# Side-chain changes in a minibinder against a chalcone isomerase domain-containing protein

The target is a chalcone isomerase domain-containing protein from *Simiduia agarivorans*.

Target sequence: MGCEKPADLVQVGEGKLRVWGFSIYTATSYRCADTRLGDGSQVQGPFMLSLTYARDIDRNALLDATRDQWQRLGLAKDQGPAWLSALASLWPDVKKGDRLSLFIDRAGQSMFYLNDRRLGEIAEPAFGPAFAAIWLHPDASYQQVRTALLGGS

Starting binder sequence: MEIIEAGPYEDEDDLVRKLFEKMREEGIRHEDAEVLRLFRDPETGDFYVIVRLKDGRIVIFRLPPKRQ

Structure prediction before any mutation:
């Protein structure tokens, strides 16, 4: 049966991020039955990651965090500047309670949503896995969140 | 012991934003810092975060409340 759009996916896990005691967001992951998660370093679609923010975060802070995490993981070396530029055109400032979601489809294209509204897409297939790796890579900064998003307890 | 001034802050969201912005300016990633103590002085309202860096240095972030 078709599992091709966000509504078709089922939740895998949910993890809360706190940094220095400050609540930042709750992350929730979703997949199809045939989605391959592996060790998280190269997740293939269909896959969705949603972040529900516990506080207001400026767009530039979202972009800076993304750049820093890619740099830390040794990801997006050549493509990072172009990808950050694309994200800068897609992402808003987020408000407390907003849900910012990445959906990677079966063809490997990435779509961003704010709550249920479509923000736009990034067609390059390498983007989705590299972005999701920020949370799912074996060396991800927030191991408890990674374990939860991969379906562990 | 090094004290790094950040702020002033208006509320908790502003405090968090300014704290992490100052950390970024100083080249300090929260993943690489061990929080030793985090508190607000009840008399002044000053917020303190005391961290140990990987090289063993102790750094104190201080954020005063915005004046009324």
């Amino acid at each position: 049966m078709g599992c091709e759009k966000p509504a078709d996916l089922v939740q895998v896990g949910e993890g809360k991020l706190r940094v220095w005691g400050f609540s930042i967001y709750t992350a929730t992951s979703y997949r199809c039955a045939d989605t391959r998660l592996g060790d998280g370093s190269q997740v293939q679609g269909p896959f969705m990651l949603s972040l529900t923010y516990a506080r207001d975060i400026d767009r530039n802070a979202l972009l800076d965090a993304t750049r820093d995490q890619w740099q830390r993981l040794g990801l997006a070396k050549d493509q990072g500047p172009a990808w950050l530029s694309a994200l800068a055109s897609l992402w808003p400032d987020v408000k407390k309670g907003d849900r910012l979601s990445l959906f990677i489809d079966r063809a490997g294209q990435s779509m961003f949503y704010l709550n249920d509204r479509r923000l736009g897409e990034i067609a390059e297939p390498a983007f989705g896995p590299a972005f999701a790796a920020i949370w799912l890579h074996p060396d991800a900064s927030y191991q408890q969140v990674r374990t939860a998003l991969l379906g562990g307890s | 012991m090094e004290i790094i001034e950040a702020g002033p802050y208006e509320d908790e969201d502003d405090l968090v934003r300014k704290l992490f912005e100052k950390m970024r300016e100083e080249g300090i990633r929260h993943e690489d810092a061990e929080v030793l103590r985090l508190f607000r002085d009840p008399e002044t309202g000053d917020f303190y975060v005391i961290v140990r860096l990987k090289d063993g240095r102790i750094v104190i972030f201080r954020l005063p409340p915005k004046r009324q």

All structures and binding effects described here are computed predictions rather than measurements.

## Step 1: V16L, L19V and V35I

Together, V16L, L19V and V35I are predicted to destabilize the complex severely. In the starting binder, Val16 on the first helix meets target Phe22 and Arg55, while Leu19 and strand residue Val35 rest against target Trp20. The variant cannot be placed reliably, suggesting that shape matters here as well as hydrophobicity. The starting design remains the parent.

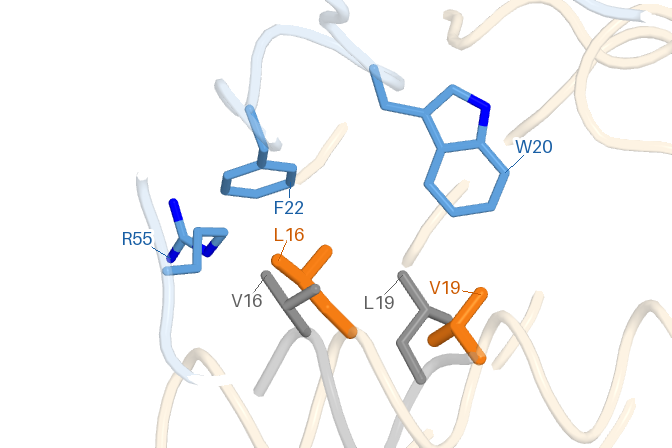
V16L and L19V near target Trp20, Phe22 and Arg55, with old side chains gray, new ones orange and target residues blue. In every panel, a dashed line is a polar contact in that particular model; only those that persist from model to model count as bonds in the text.

## Step 2: M23A, R29P and D55S

The combination M23A, R29P and D55S is predicted to stabilize the complex and becomes the parent. Ala23 only grazes target Trp20, which Met23 contacted, and neither Pro29 nor Ser55 engages the target consistently. Elsewhere, the binder's His30 gives up packing against target Tyr142 but gains a backbone hydrogen bond to Trp20. Binder Arg24 adds a salt bridge to target Asp68, although it also nears the like-charged Arg67. The benefit may therefore be indirect.

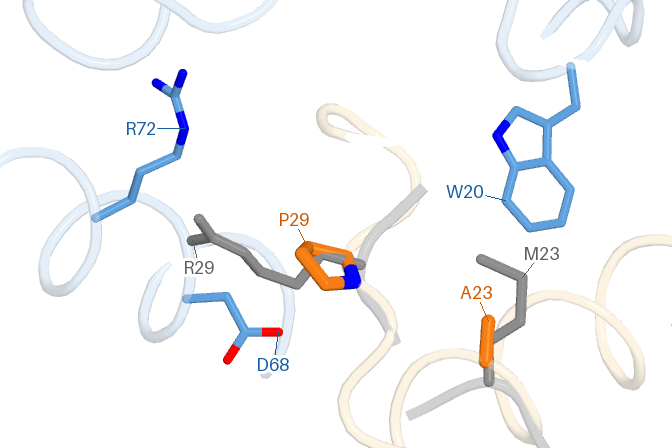
R29P and M23A, shown with target Trp20, Asp68 and Arg72.

## Step 3: D13G, D32Y, V49M and V51Y

D13G, D32Y, V49M and V51Y are predicted to destabilize the complex greatly, leaving no dependable binding arrangement. The binder loses the aspartates that pair with target Arg55 and Arg72, and two strand valines beside target Trp20 give way to larger residues. Lost charge pairing or crowding could be responsible. The parent stays.

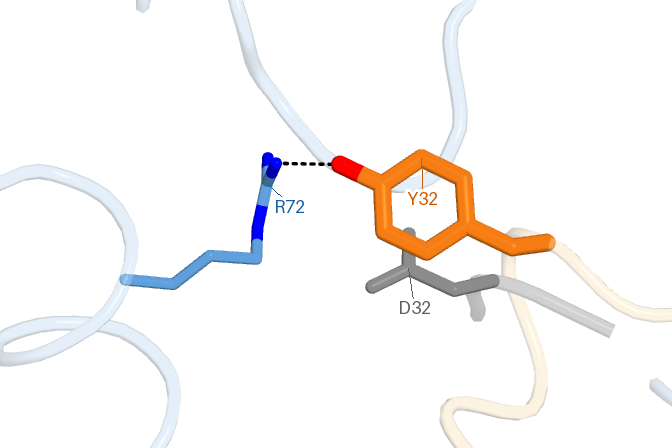
D32Y beside target Arg72.

## Step 4: E12W, D13Y, R24L and E31Y

With E12W, D13Y, R24L and E31Y, a large destabilization is predicted, and the parent is kept. The parent's Glu12 and Asp13 pair with target Arg55, its Arg24 with target Asp64 and Asp68, and its Glu31 hydrogen-bonds to target Gln69. Uncharged replacements cannot form those salt bridges, which may explain why the variant has no convincing placement.

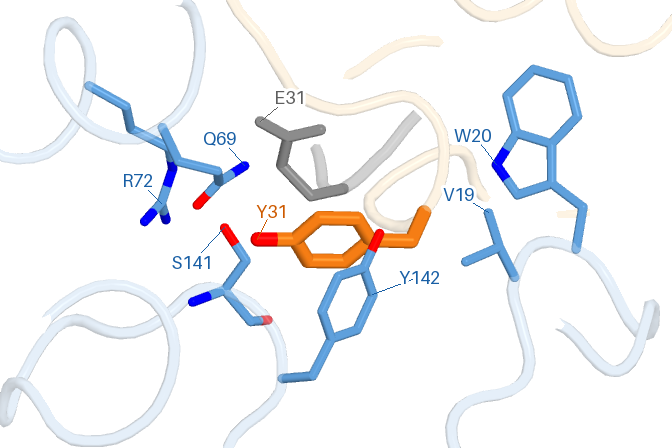
E31Y, overlaid on the parent's pose, with target Val19, Trp20, Gln69, Arg72, Ser141 and Tyr142.

## Step 5: F20Q, R24K and A33V

F20Q, R24K and A33V are predicted to destabilize the complex strongly and are dropped. The binder's Phe20 covers target Val19 and Trp20, which the polar glutamine hardly reaches, and Lys24 forms neither of the arginine's salt bridges. Val33 still meets target Trp20, but the backbone bond from binder His30 and the salt bridge from binder Asp32 disappear. Both hydrophobic and polar contacts seem to suffer.

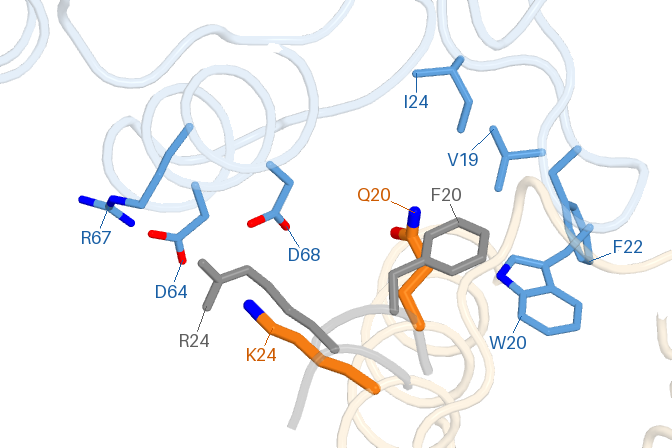
R24K and F20Q among target Val19, Trp20, Phe22, Ile24, Asp64, Arg67 and Asp68.

## Step 6: D13W, H30L and D32Y

Introducing D13W, H30L and D32Y is predicted to destabilize the complex sharply, so the parent stands. The aspartates facing target Arg55 and Arg72 are again removed, along with the histidine that hydrogen-bonds to target Tyr142. Without a trustworthy model of the complex, these losses cannot be weighed separately.

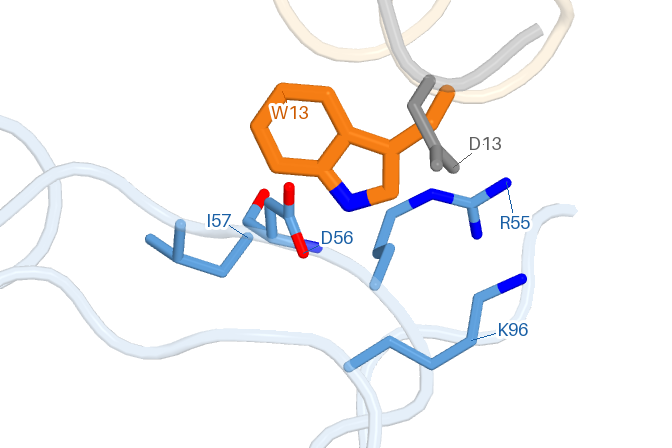
D13W, overlaid on the parent's pose, near target Arg55, Asp56, Ile57 and Lys96.

## Step 7: L19I, A23M and H30I

For L19I, A23M and H30I, the prediction is a major destabilization, and none is retained. All three binder positions border target Trp20, and the variant finds no well-defined position on the target. Isoleucine at 19 branches close to the backbone, which suits a helix less than leucine does, and Met23 restores bulk removed in step 2. Either might disturb the fit.

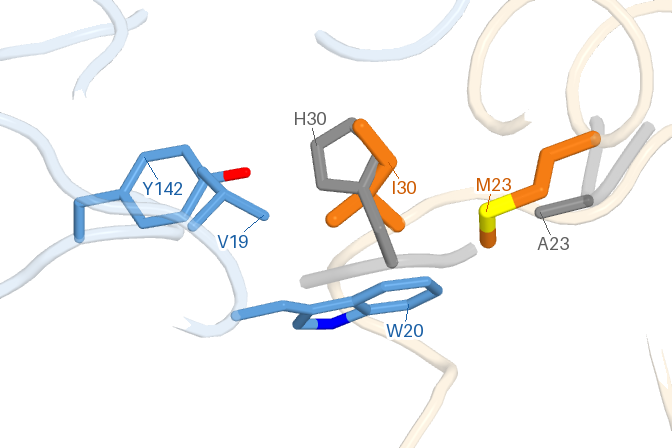
H30I and A23M beside target Val19, Trp20 and Tyr142.

## Step 8: R24K, E31D and V35T

R24K, E31D and V35T are predicted to destabilize the complex, though less drastically, and the parent is unchanged. Lys24 keeps the salt bridge to target Asp68 but loses Asp64. Asp31 adds a hydrogen bond to target Ser141 and pairs with Arg72, while binder Asp32 loses that pairing. Thr35 puts a hydroxyl near target Trp20, and binder Val49 loses contact with the ring. The new polar bonds apparently do not repay these costs.

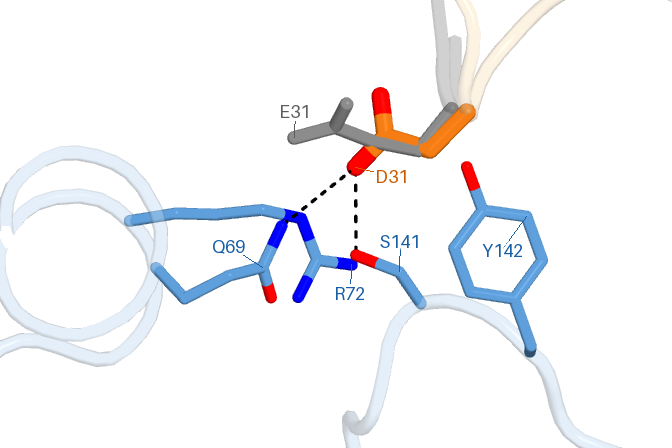
E31D with target Gln69, Arg72, Ser141 and Tyr142.

## Step 9: E12R, L19T and F47L

A large destabilization is predicted for E12R, L19T and F47L, which are discarded. Arg12 reverses the charge facing target Arg55, Thr19 offers target Trp20 less hydrophobic surface, and Leu47 removes an aromatic partner of target Phe22. Each is a plausible cost, but the modelled placement is too uncertain to tell.

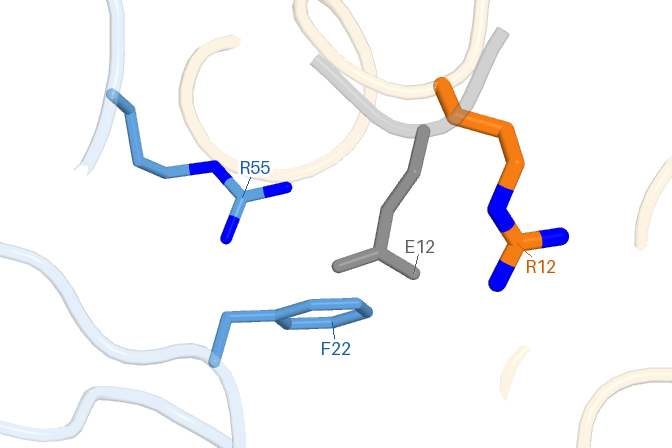
E12R near target Phe22 and Arg55.

## Step 10: R17K, H30E, E31P and V35L

R17K, H30E, E31P and V35L are predicted to stabilize the complex, giving a new parent. Lys17 forms a salt bridge with target Asp58, which the arginine only brushed. Glu30 loses the hydrogen bond to target Tyr142 but keeps the backbone bond to Trp20. Pro31 gives up target Gln69 and Arg72 while still lying against Ser141 and Tyr142, and Leu35 maintains contact with target Trp20. The binder's Ala33 gains its own backbone bond to that tryptophan, perhaps because proline stiffens the loop.

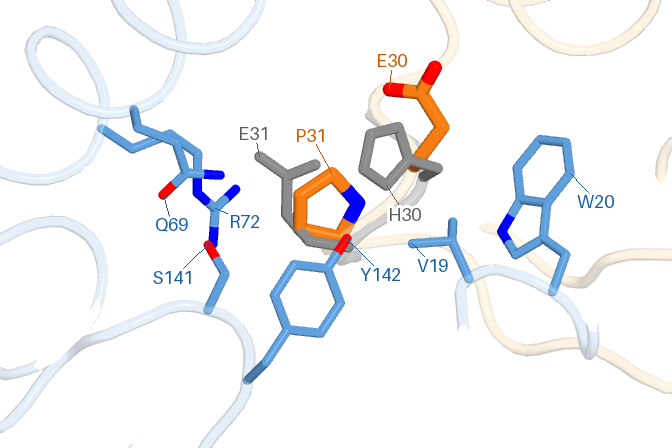
E31P and H30E among target Val19, Trp20, Gln69, Arg72, Ser141 and Tyr142.

## Step 11: L19I, I28E, E30V and L38P

The set L19I, I28E, E30V and L38P is predicted to destabilize the complex heavily and is not adopted. No credible arrangement emerges. The first three changes alter the binder's lining around target Trp20, with Glu28 putting a charge where a hydrophobic residue sat. Pro38 replaces a contact with target Phe22 and may distort the binder's second strand.

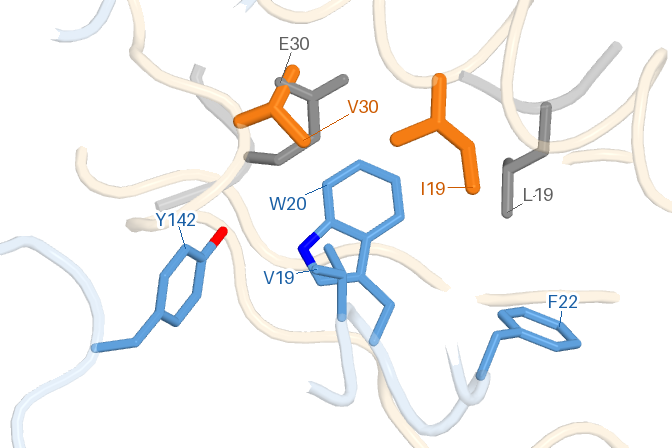
E30V and L19I, overlaid on the parent's pose, with target Val19, Trp20, Phe22 and Tyr142.

## Step 12: L15M, I28A, A33L and V51T

Combining L15M, I28A, A33L and V51T is predicted to destabilize the complex markedly, and the parent is retained. Met15 still meets target Phe22, although binder Phe47 no longer does. Ala28 falls short of target Trp20. Leu33 and Thr51 both touch that residue, but its backbone bonds with binder positions 30 and 33 are lost, suggesting that the larger side chain at 33 displaces the loop.

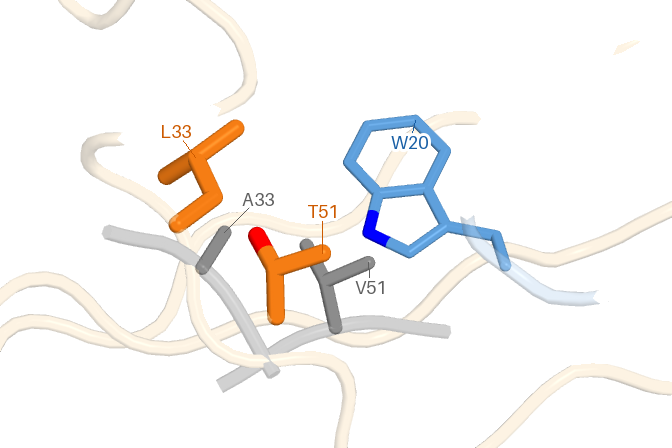
A33L and V51T around target Trp20.

## Step 13: E30L, A33M and V51T

E30L, A33M and V51T are predicted to destabilize the complex substantially and go no further. All three new residues touch target Trp20, yet both backbone bonds vanish, as do its contacts with binder Ala23 and Ile28. Leu30 also loses target Val19. As in step 12, added hydrophobic bulk seems a poor exchange for a closely fitted loop.

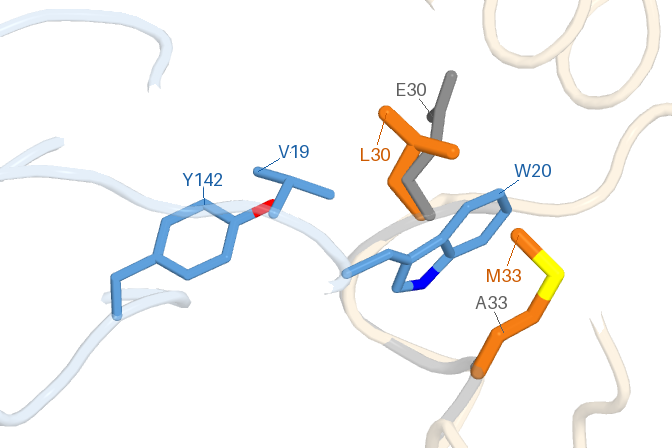
E30L and A33M beside target Val19, Trp20 and Tyr142.

## Step 14: E30I, L38S and E43K

With E30I, L38S and E43K, the complex is predicted to be stabilized, and this variant becomes the parent. Ile30 loses target Val19 but preserves both packing and the backbone bond with Trp20. Ser38 relinquishes target Phe22, and position 43 stays clear of the target. These contacts do not explain the gain. They do suggest that isoleucine at 30, also present in step 7, can be accommodated in the right surroundings.

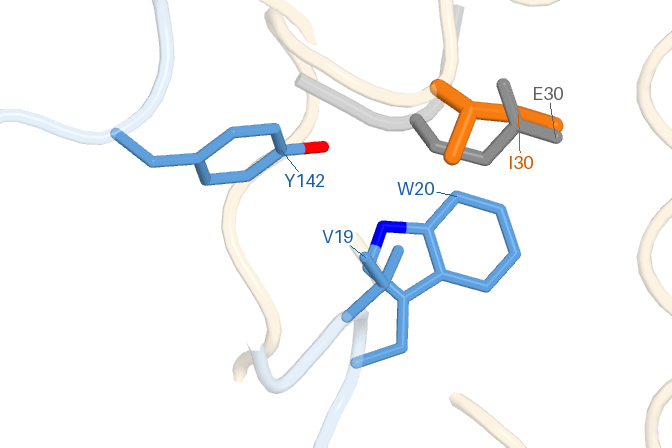
E30I with target Val19, Trp20 and Tyr142.

## Step 15: D32L, F47I and F61M

Strong destabilization is predicted for D32L, F47I and F61M, so the parent remains. Leu32 lies against target Arg72 but cannot pair with its charge, and Ile47 loses target Phe22. Met61, on the fourth strand, still reaches target Trp20, while binder Ile30 loses its backbone bond. Removing two aromatic rings may loosen the binder's hydrophobic face.

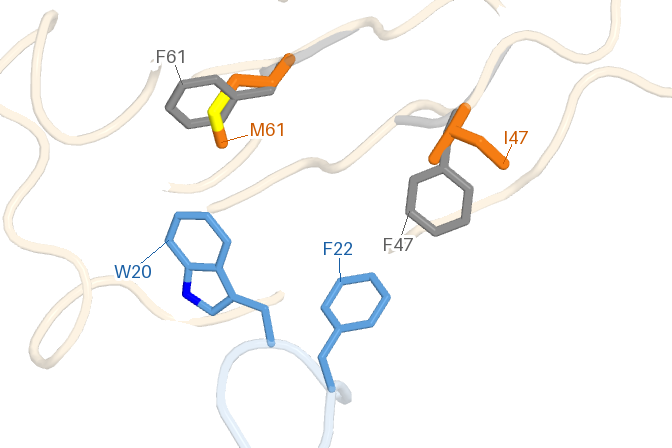
F61M and F47I near target Trp20 and Phe22.

## Step 16: E12L, D13V and L15Q

E12L, D13V and L15Q are predicted to destabilize the complex greatly and are set aside. Both salt bridges to target Arg55 disappear: Leu12 makes no lasting contact, and Val13 only skims target Asp56. Gln15 scarcely reaches target Phe22, which Glu12 and Leu15 both contacted. This end of the helix appears to need acidic and hydrophobic residues in their original places.

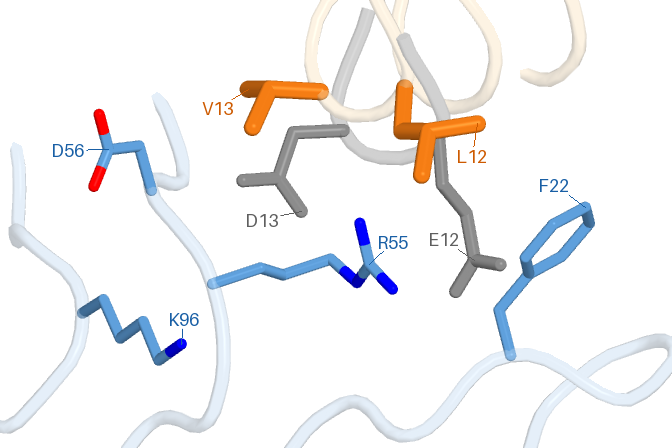
D13V and E12L with target Phe22, Arg55, Asp56 and Lys96.

## The resulting design

The best design is that of step 14, which also carries the changes from steps 2 and 10. Its complex is modelled with confidence and is predicted to be far more stable than the starting one.

Final binder sequence: MEIIEAGPYEDEDDLVKKLFEKAREEGIPIPDAELLRSFRDPKTGDFYVIVRLKSGRIVIFRLPPKRQ

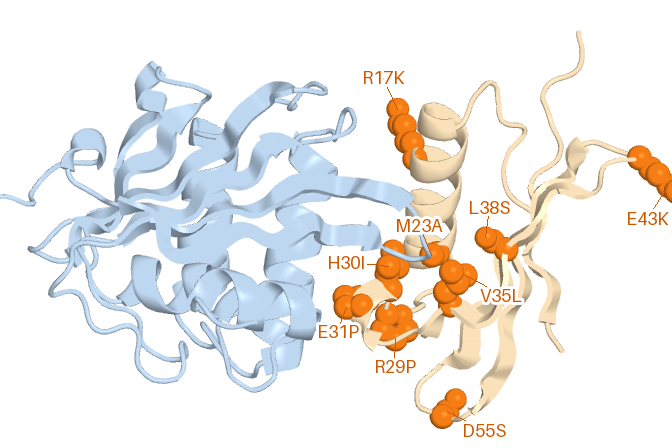
The final complex, with the target pale blue, the binder pale orange and side chains that differ from the start as orange spheres.

## What the target wants from a binder

Because every step combines changes, preferences at individual positions are inferences. The predictions favor a close hydrophobic enclosure of target Trp20, built from binder Leu19, Phe20, Ile28, Ile30, Leu35, Val49, Val51 and Phe61, with small alanines at 23 and 33. They also favor backbone hydrogen bonds to Trp20 from binder positions 30 and 33. The first bond survives with histidine, glutamate or isoleucine, so loop geometry may matter more than the side chain. Binder Pro31 lies against target Ser141 and Tyr142, while binder Leu15, Val16 and Phe47 cover target Phe22. Binder Leu38 appears dispensable.

Around this core, the predictions favor complementary charges: binder Glu12 and Asp13 for target Arg55, Lys17 for target Asp58, Arg24 for target Asp64 and Asp68, and Asp32 for target Arg72. They disfavor variants that neutralize or reverse the charges at binder positions 12, 13, 24 and 32, shorten Arg24 to lysine, put a β-branched residue at 19, enlarge Ala33, or replace Phe20, Ile28, Phe47 or Val51 with smaller or more polar side chains.